# A nanobody interface on a sigma-70 family factor

The target was a sigma-70 family RNA polymerase sigma factor from Eubacteriales, or possibly one domain of it. The site was largely helical, comprising the N-terminal region, part of a central helix and a stretch near the C-terminus.

Target sequence: MTYSEKKAWLSRYQISLKREKVLEDEIEVLRSRACRVTPALTGMPGGPSDGQSLPRAVESIQQAQQDLRDQIAQCESIRREIVEVIAHQVTDPLDNEILCRRYLCGQKWEKIAVELNYAYQYVCQRHKRAIAKLLIESYIDQR

Starting nanobody: QVQLVESGGGLVQPGRSLRLSCAASGYRLRIFSTAWYRQAPGKQRELVASITPGGSTDYADSVKGRFTISRDNGKNTVYLQMNSLKPEDTAVYYCNVWDLGYWGQGTQVTVSS

Modelled complex:
């Protein structure tokens, strides 16, 4: 695996969390729309010509909730793979913490450097060496 | 940077078969999950099939038993074998590196008499 491929593989968790956030926001929009329809429909006996606006809104919310549950399960699966690789292959405590902060916590390089009290360039150099040592392809082949 | 090129679409009669190909450059598909999606006119894009690096596959209920996803690591290509095609399978089919959000341009599949 190339250095770029290893970084992309490790970046999968943060990318999956962005997709989860999009689904969460979609559910909020759908709920807001359903609230606006519900007062008009529930307060009127003898139904309007389209008495199915509320059932359609509920079905849309239920589908989005199922999509979100599926996405959460995927995010957790990706997270476990990354945690397993880091835990088994990165024995240096500083390198381990740099990778966890970057790829599991989604911290920017500047924040990592400040919180660990190291120069930005030193953190980047350690990250580069730690990535180069990873045997991600071997991990994939054993699963 | 990944480039994905789909091919193998076309016009076919119901009950016939097609094989779609997704050729990748930049990253090796064996290390990422890859998926096929489809989008029919006026409908939302839907997941059709996926394959993990380890070779585990998953399918939409509407295509189970008819469609098969596979990967050729030597050609860096993922396939969708589509058997017993129905008019409902008519759509643009897209290849996707699922974990990274990269998409191809799509290939049209039309199933009609």
């Amino acid at each position: 695996m190339t250095y770029s491929e290893k970084k992309a593989w490790l970046s999968r968790y943060q990318i999956s969390l962005k997709r989860e956030k999009v689904l969460e926001d979609e559910i909020e929009v759908l709920r807001s729309r359903a609230c606006r329809v519900t007062p008009a429909l529930t307060g009127m006996p003898g139904g309007p010509s389209d008495g199915q606006s509320l059932p359609r809104a509920v079905e849309s919310i239920q589908q989005a909730q199922q999509d979100l549950r599926d996405q959460i399960a995927q995010c957790e699966s990706i997270r476990r793979e990354i945690v397993e690789v880091i835990a088994h292959q990165v024995t240096d405590p500083l390198d381990n913490e740099i990778l966890c902060r970057r790829y599991l916590c989604g911290q920017k390089w500047e924040k990592i450097a400040v919180e660990l009290n190291y120069a930005y360039q030193y953190v980047c150099q350690r990250h580069k060496r730690a990535i180069a040592k990873l045997l991600i392809e071997s991990y994939i082949d054993q699963r | 940077q990944v480039q994905l090129v789909e091919s193998g679409g076309g016009l076919v009669q119901p009950g016939r078969s097609l094989r779609l190909s997704c050729a990748a450059s930049g990253y090796r598909l064996r290390i990422f999950s890859t998926a096929w999606y489809r989008q029919a006119p006026g409908k939302q894009r839907e997941l059709v099939a996926s394959i993990t690096p380890g070779g585990s596959t998953d399918y939409a209920d509407s295509v189970k038993g008819r469609f098969t996803i596979s990967r050729d690591n030597g050609k860096n290509t993922v396939y969708l074998q589509m058997n017993s095609l129905k008019p409902e399978d008519t759509a643009v089919y897209y290849c996707n590196v699922w974990d990274l959000g990269y998409w191809g341009q799509g290939t049209q599949v039309t199933v009609s008499s």

Residues were numbered sequentially along each chain, not by an antibody scheme. All structures and outcomes described here came from computational prediction of the interface, and none was measured.

In the starting model, the binder's CDR1 placed Tyr27, Ile31 and Phe32 against the target's N-terminal region, while Arg28 and Arg30 formed salt bridges with target acidic residues. From CDR3, Trp98 reached target Arg19 and Gln74, Asp99 paired with Arg12, and Leu100 rested on Ala8. Each mutant carried one swap in the binder and was compared with the working design, the best obtained up to that point.

## CDR3 and CDR1 at the target's N-terminal region

The bottom line on Leu100→Gln was much poorer predicted binding. Leucine had packed against target Ala8, whereas the mutant could not be placed on the target with confidence. An alanine side chain offers only a methyl group, so a polar amide was probably a poor substitute for a hydrocarbon there. The starting sequence remained the working design.

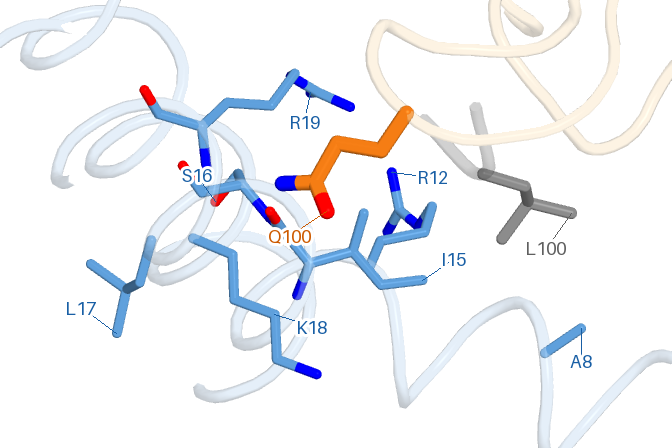
Leu100→Gln overlaid on the earlier pose near target Ala8, Arg12, Ile15 and Arg19, with the old side chain gray, the new one orange and target residues blue. Only one of the repeated predictions is pictured each time, with dashes for its possible hydrogen bonds; the text goes by what most predictions agree on, which may be fewer bonds.

Consider Gly26→Pro, which improved predicted binding and was carried forward. Both residues only grazed target Glu5, so local contacts did not explain the gain, although binder Trp98 newly packed against target Ile78. Glycine is the most flexible residue and proline the most constrained, and the swap may have steadied CDR1 in a shape suited to the site.

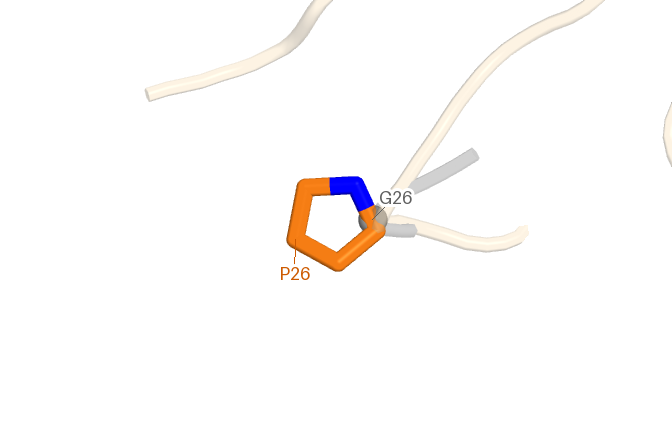
Gly26→Pro, with no target residue near enough to be drawn.

Our calculations indicated that Ile31→Tyr favored complex formation. Isoleucine had packed against target Met1, Glu5 and Ile140; tyrosine kept these partners and added Glu137. Elsewhere, binder Tyr27 lost its hydrogen bond to target Ser4, and binder Arg28 and Arg30 lost their salt bridges to Glu137. Broader coverage by the ring, where the two ends of the target chain met, apparently outweighed these losses. Tyr31 joined Pro26 in the working design.

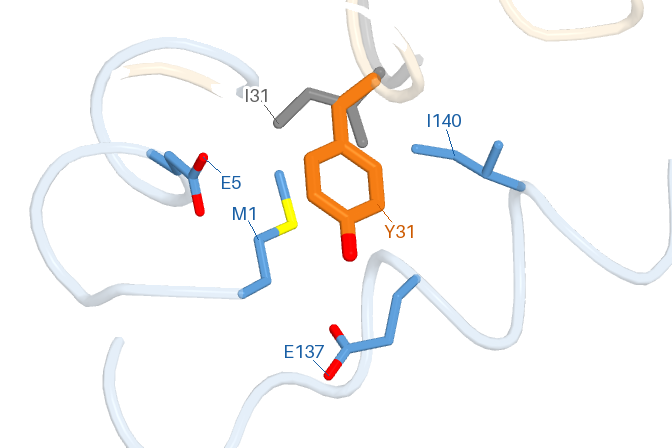
Ile31→Tyr among target Met1, Glu5, Glu137 and Ile140.

## The surface around target Ala8

Tyr27→Met, applied to this binder, yielded a much looser predicted complex and was discarded. The tyrosine had lain across target Ser4, Glu5 and Ala8, but methionine reached only Ala8, and binder Trp98 also lost its packing against target Arg19. A flat ring can cover neighboring turns of a helix, which a narrow, flexible chain seemed unable to do here.

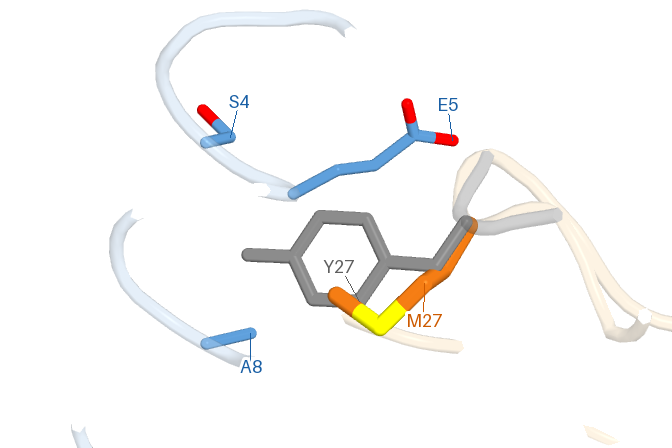
Tyr27→Met beside target Ser4, Glu5 and Ala8.

The binder bearing Phe32→Tyr was predicted to stick far worse than the working design. Phenylalanine had packed on target Ala8 and Trp9, while tyrosine contacted Trp9 and Arg12. Binder Tyr27 came away from target Ser4 and Glu5, and binder Arg28 lost its backbone hydrogen bond to Glu5. New contacts, a hydrogen bond from binder Tyr31 to target Glu137 and packing of binder Gln44 on target Gln63, did not compensate. The extra hydroxyl probably did not fit this snug site and shifted the loop, so Phe32 was kept.

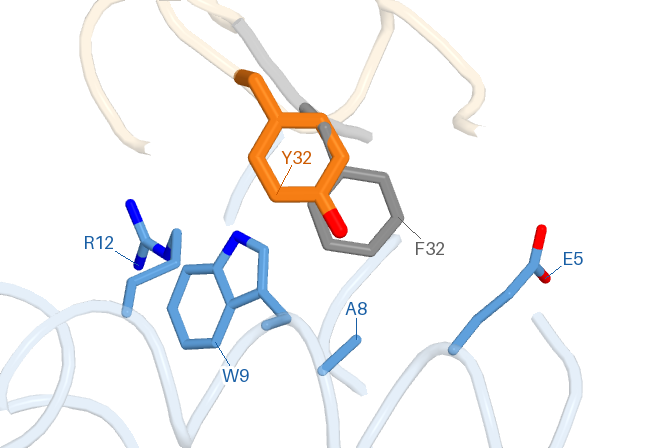
Phe32→Tyr near target Glu5, Ala8, Trp9 and Arg12.

Predicted affinity after Leu100→Tyr stood far below that of the working design. Where leucine had packed on target Ala8, tyrosine merely brushed Ala8, Ile15 and Arg19, and binder Trp98 lost both its backbone hydrogen bond and its packing with Arg19. Together with the glutamine mutant, this suggested that the position needed a nonpolar side chain of moderate size. Leu100 stayed.

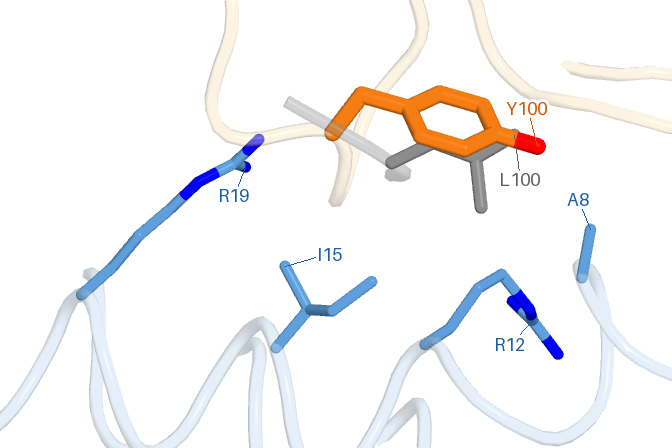
Leu100→Tyr near target Ala8, Arg12, Ile15 and Arg19.

## CDR1 near target Glu5 and the C-terminal patch

For Pro26→Ser, the bottom line was poorer predicted binding, and proline was retained. Serine, like proline, made only a glancing contact with target Glu5, so the contacts again offered no explanation. That proline outperformed both glycine and serine was consistent with a benefit from restraining the backbone.

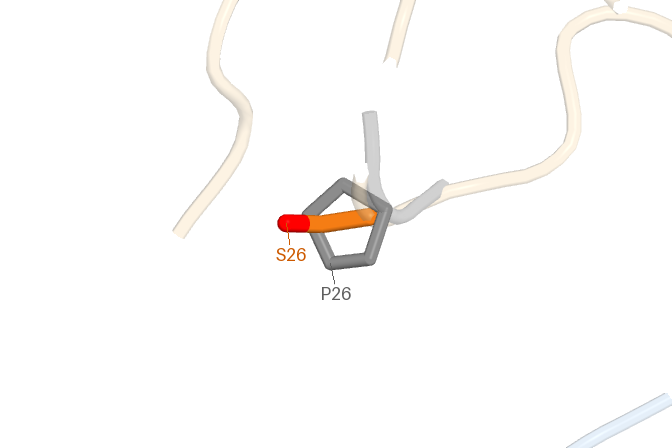
Pro26→Ser, shown without target residues because none lay close enough.

Consider next Tyr31→Glu, which greatly worsened predicted binding and was not kept. Tyrosine had packed against target Met1, Glu5, Glu137 and Ile140, but the mutant gave no reliable model of the complex. The likely cause was repulsion from placing a carboxylate between two target glutamates, compounded by the loss of nonpolar surface.

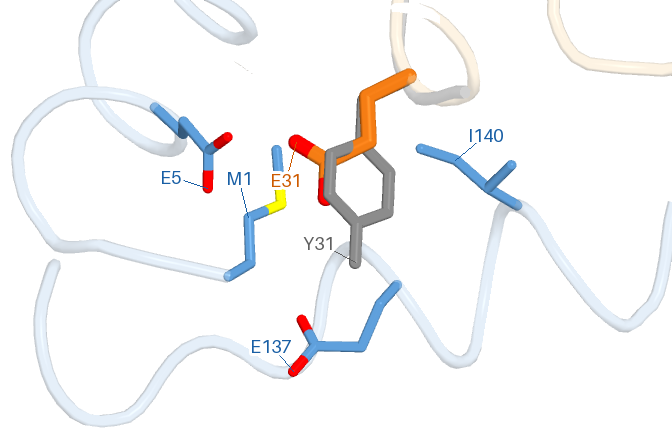
Tyr31→Glu overlaid on the earlier pose among target Met1, Glu5, Glu137 and Ile140.

The calculations indicated that Tyr31→Asn disfavored complex formation, though less severely than glutamate had. Asparagine still packed on target Met1, Glu137 and Ile140, no longer packed on Glu5, and hydrogen-bonded to both glutamates. The hydrogen bond from binder Tyr27 to target Ser4 also returned, as did the salt bridges from binder Arg28 and Arg30 to Glu137. A richer polar network was therefore not enough, perhaps because exposed polar contacts compete with water, while a large ring buries more surface. Tyr31 remained in place.

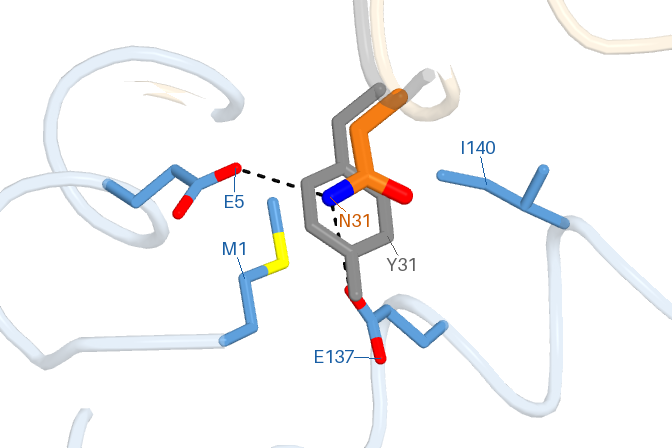
Tyr31→Asn among target Met1, Glu5, Glu137 and Ile140.

## CDR3 along target Arg12 and Arg19

Trp98→Tyr yielded a binder predicted to be about equivalent to the working design, which kept its tryptophan. Both residues made the backbone hydrogen bond to target Arg19 and packed on Arg19 and Gln74. Tyrosine gave up the contact with Ile78 but hydrogen-bonded to Gln74, and these changes appeared roughly to cancel.

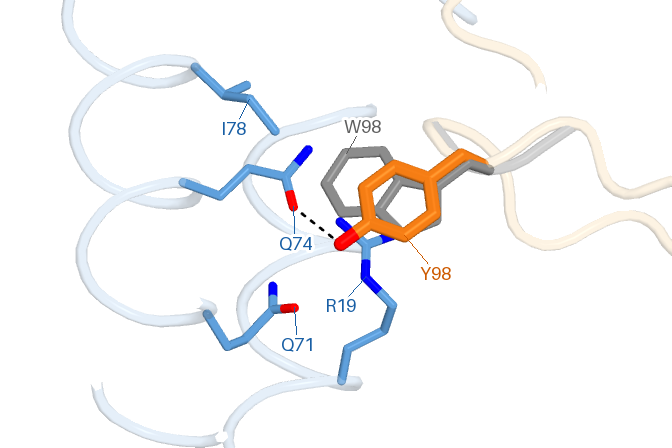
Trp98→Tyr beside target Arg19, Gln71, Gln74 and Ile78.

The mutant bearing Asp99→Val was expected to hold the target far worse than the working design and was set aside. Aspartate packed against target Arg12, although the salt bridge of the starting model was no longer present. Valine touched more of the target, packing on Arg12, Ser16 and Arg19, so lost contacts could not account for the result. A branched, uncharged side chain may have been less suitable than a short acidic one near two arginines.

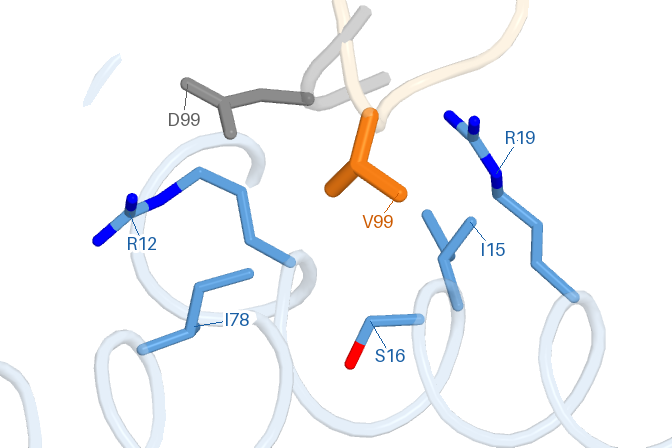
Asp99→Val near target Arg12, Ile15, Ser16, Arg19 and Ile78.

Computed affinity after Asp99→Glu also stood far below that of the working design. Glutamate kept the packing on target Arg12 and formed a salt bridge with it, but the longer side chain brought its charge close to target Glu81, where repulsion may have outweighed the gain. The two mutants suggested that both charge and reach mattered, and Asp99 was retained.

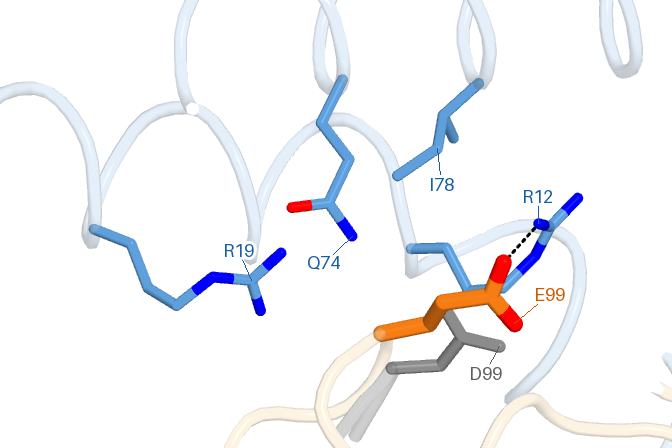
Asp99→Glu near target Arg12, Arg19, Gln74 and Ile78.

## CDR1 against the N-terminal helix

The bottom line on Arg28→Leu was much weaker predicted binding, so arginine stayed. The backbone hydrogen bond to target Glu5 survived, but the salt bridge to the same residue was lost. Although other salt bridges had proved dispensable, this charge pair appeared important, and leucine supplied no new packing to replace it.

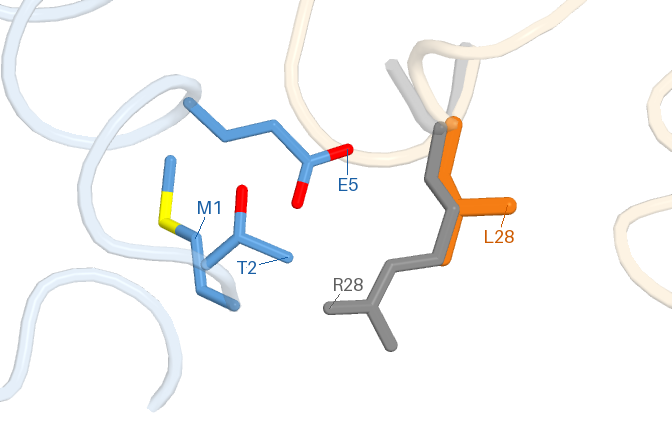
Arg28→Leu beside target Met1, Thr2 and Glu5.

Consider Tyr27→Phe, which left predicted binding about the same and was not adopted. Phenylalanine packed on target Ser4, Glu5 and Ala8 just as tyrosine had. Set beside the methionine mutant, this implied that the ring did the work, while the hydroxyl contributed little.

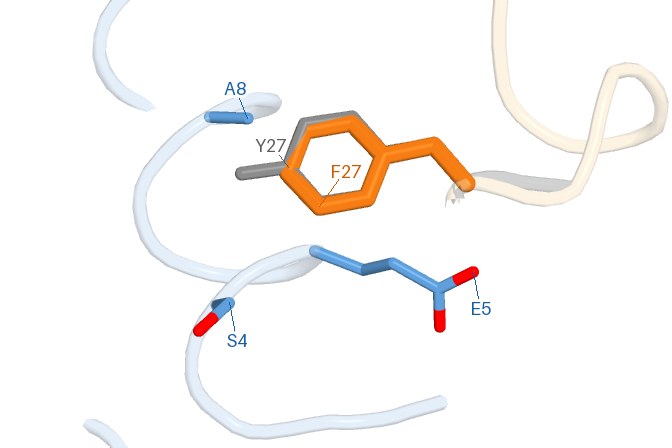
Tyr27→Phe beside target Ser4, Glu5 and Ala8.

Our calculations indicated that Phe32→Ile strongly disfavored complex formation, and phenylalanine was kept. The ring had packed on target Ala8 and Trp9, whereas no trustworthy pose emerged with isoleucine. Hydrophobicity alone was apparently insufficient. With tyrosine also disfavored, the site seemed to select for the flat shape and particular size of a phenyl ring.

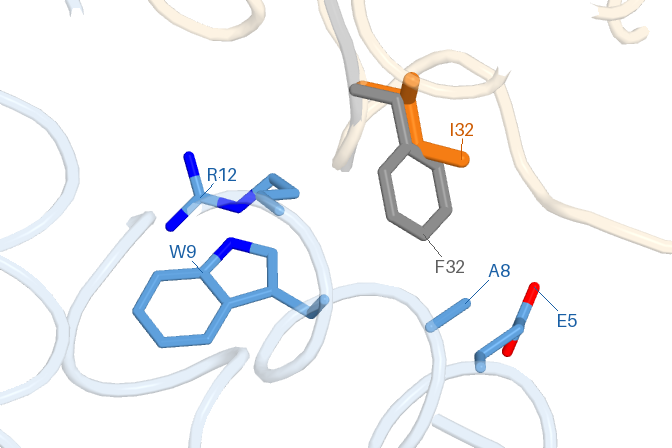
Phe32→Ile overlaid on the earlier pose near target Glu5, Ala8, Trp9 and Arg12.

## The interface as a whole

The best design carried Gly26→Pro + Ile31→Tyr. It was predicted to bind far better than the starting nanobody, although confidence in its modelled interface was only moderate.

Final sequence: QVQLVESGGGLVQPGRSLRLSCAASPYRLRYFSTAWYRQAPGKQRELVASITPGGSTDYADSVKGRFTISRDNGKNTVYLQMNSLKPEDTAVYYCNVWDLGYWGQGTQVTVSS

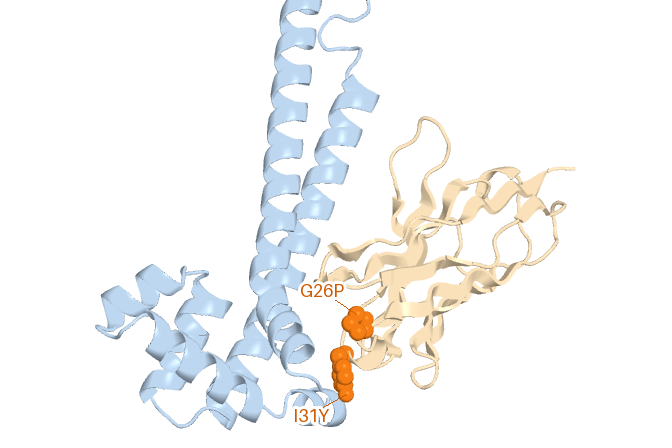
The whole final complex, with the target pale blue, the binder pale orange, and the side chains changed by Gly26→Pro + Ile31→Tyr as orange spheres.

The predictions favored a binder that covered the target's N-terminal helix with closely fitted side chains: an aromatic ring at binder position 27 over Ser4, Glu5 and Ala8, phenylalanine at 32 against Ala8 and Trp9, and leucine at 100 on Ala8. Tyrosine was preferred at 31, spanning target Met1, Glu5, Glu137 and Ile140, and proline at 26, probably for loop shape. Position 98 accepted either tryptophan or tyrosine against target Arg19 and Gln74. The favored charges were arginine at 28, paired with target Glu5, and a short aspartate at 99 beside Arg12. Binder Arg30 also paired with target Asp141, but was never varied.

The changes to avoid, according to the models, were acidic side chains near target Glu5, Glu137 or Glu81, loss of charge at binder positions 28 or 99, loss of the rings at 27 or 32, and bulkier or more polar residues at 32 and 100. Additional hydrogen bonds and salt bridges did not improve predicted binding when they came with poorer packing or a nearby like charge.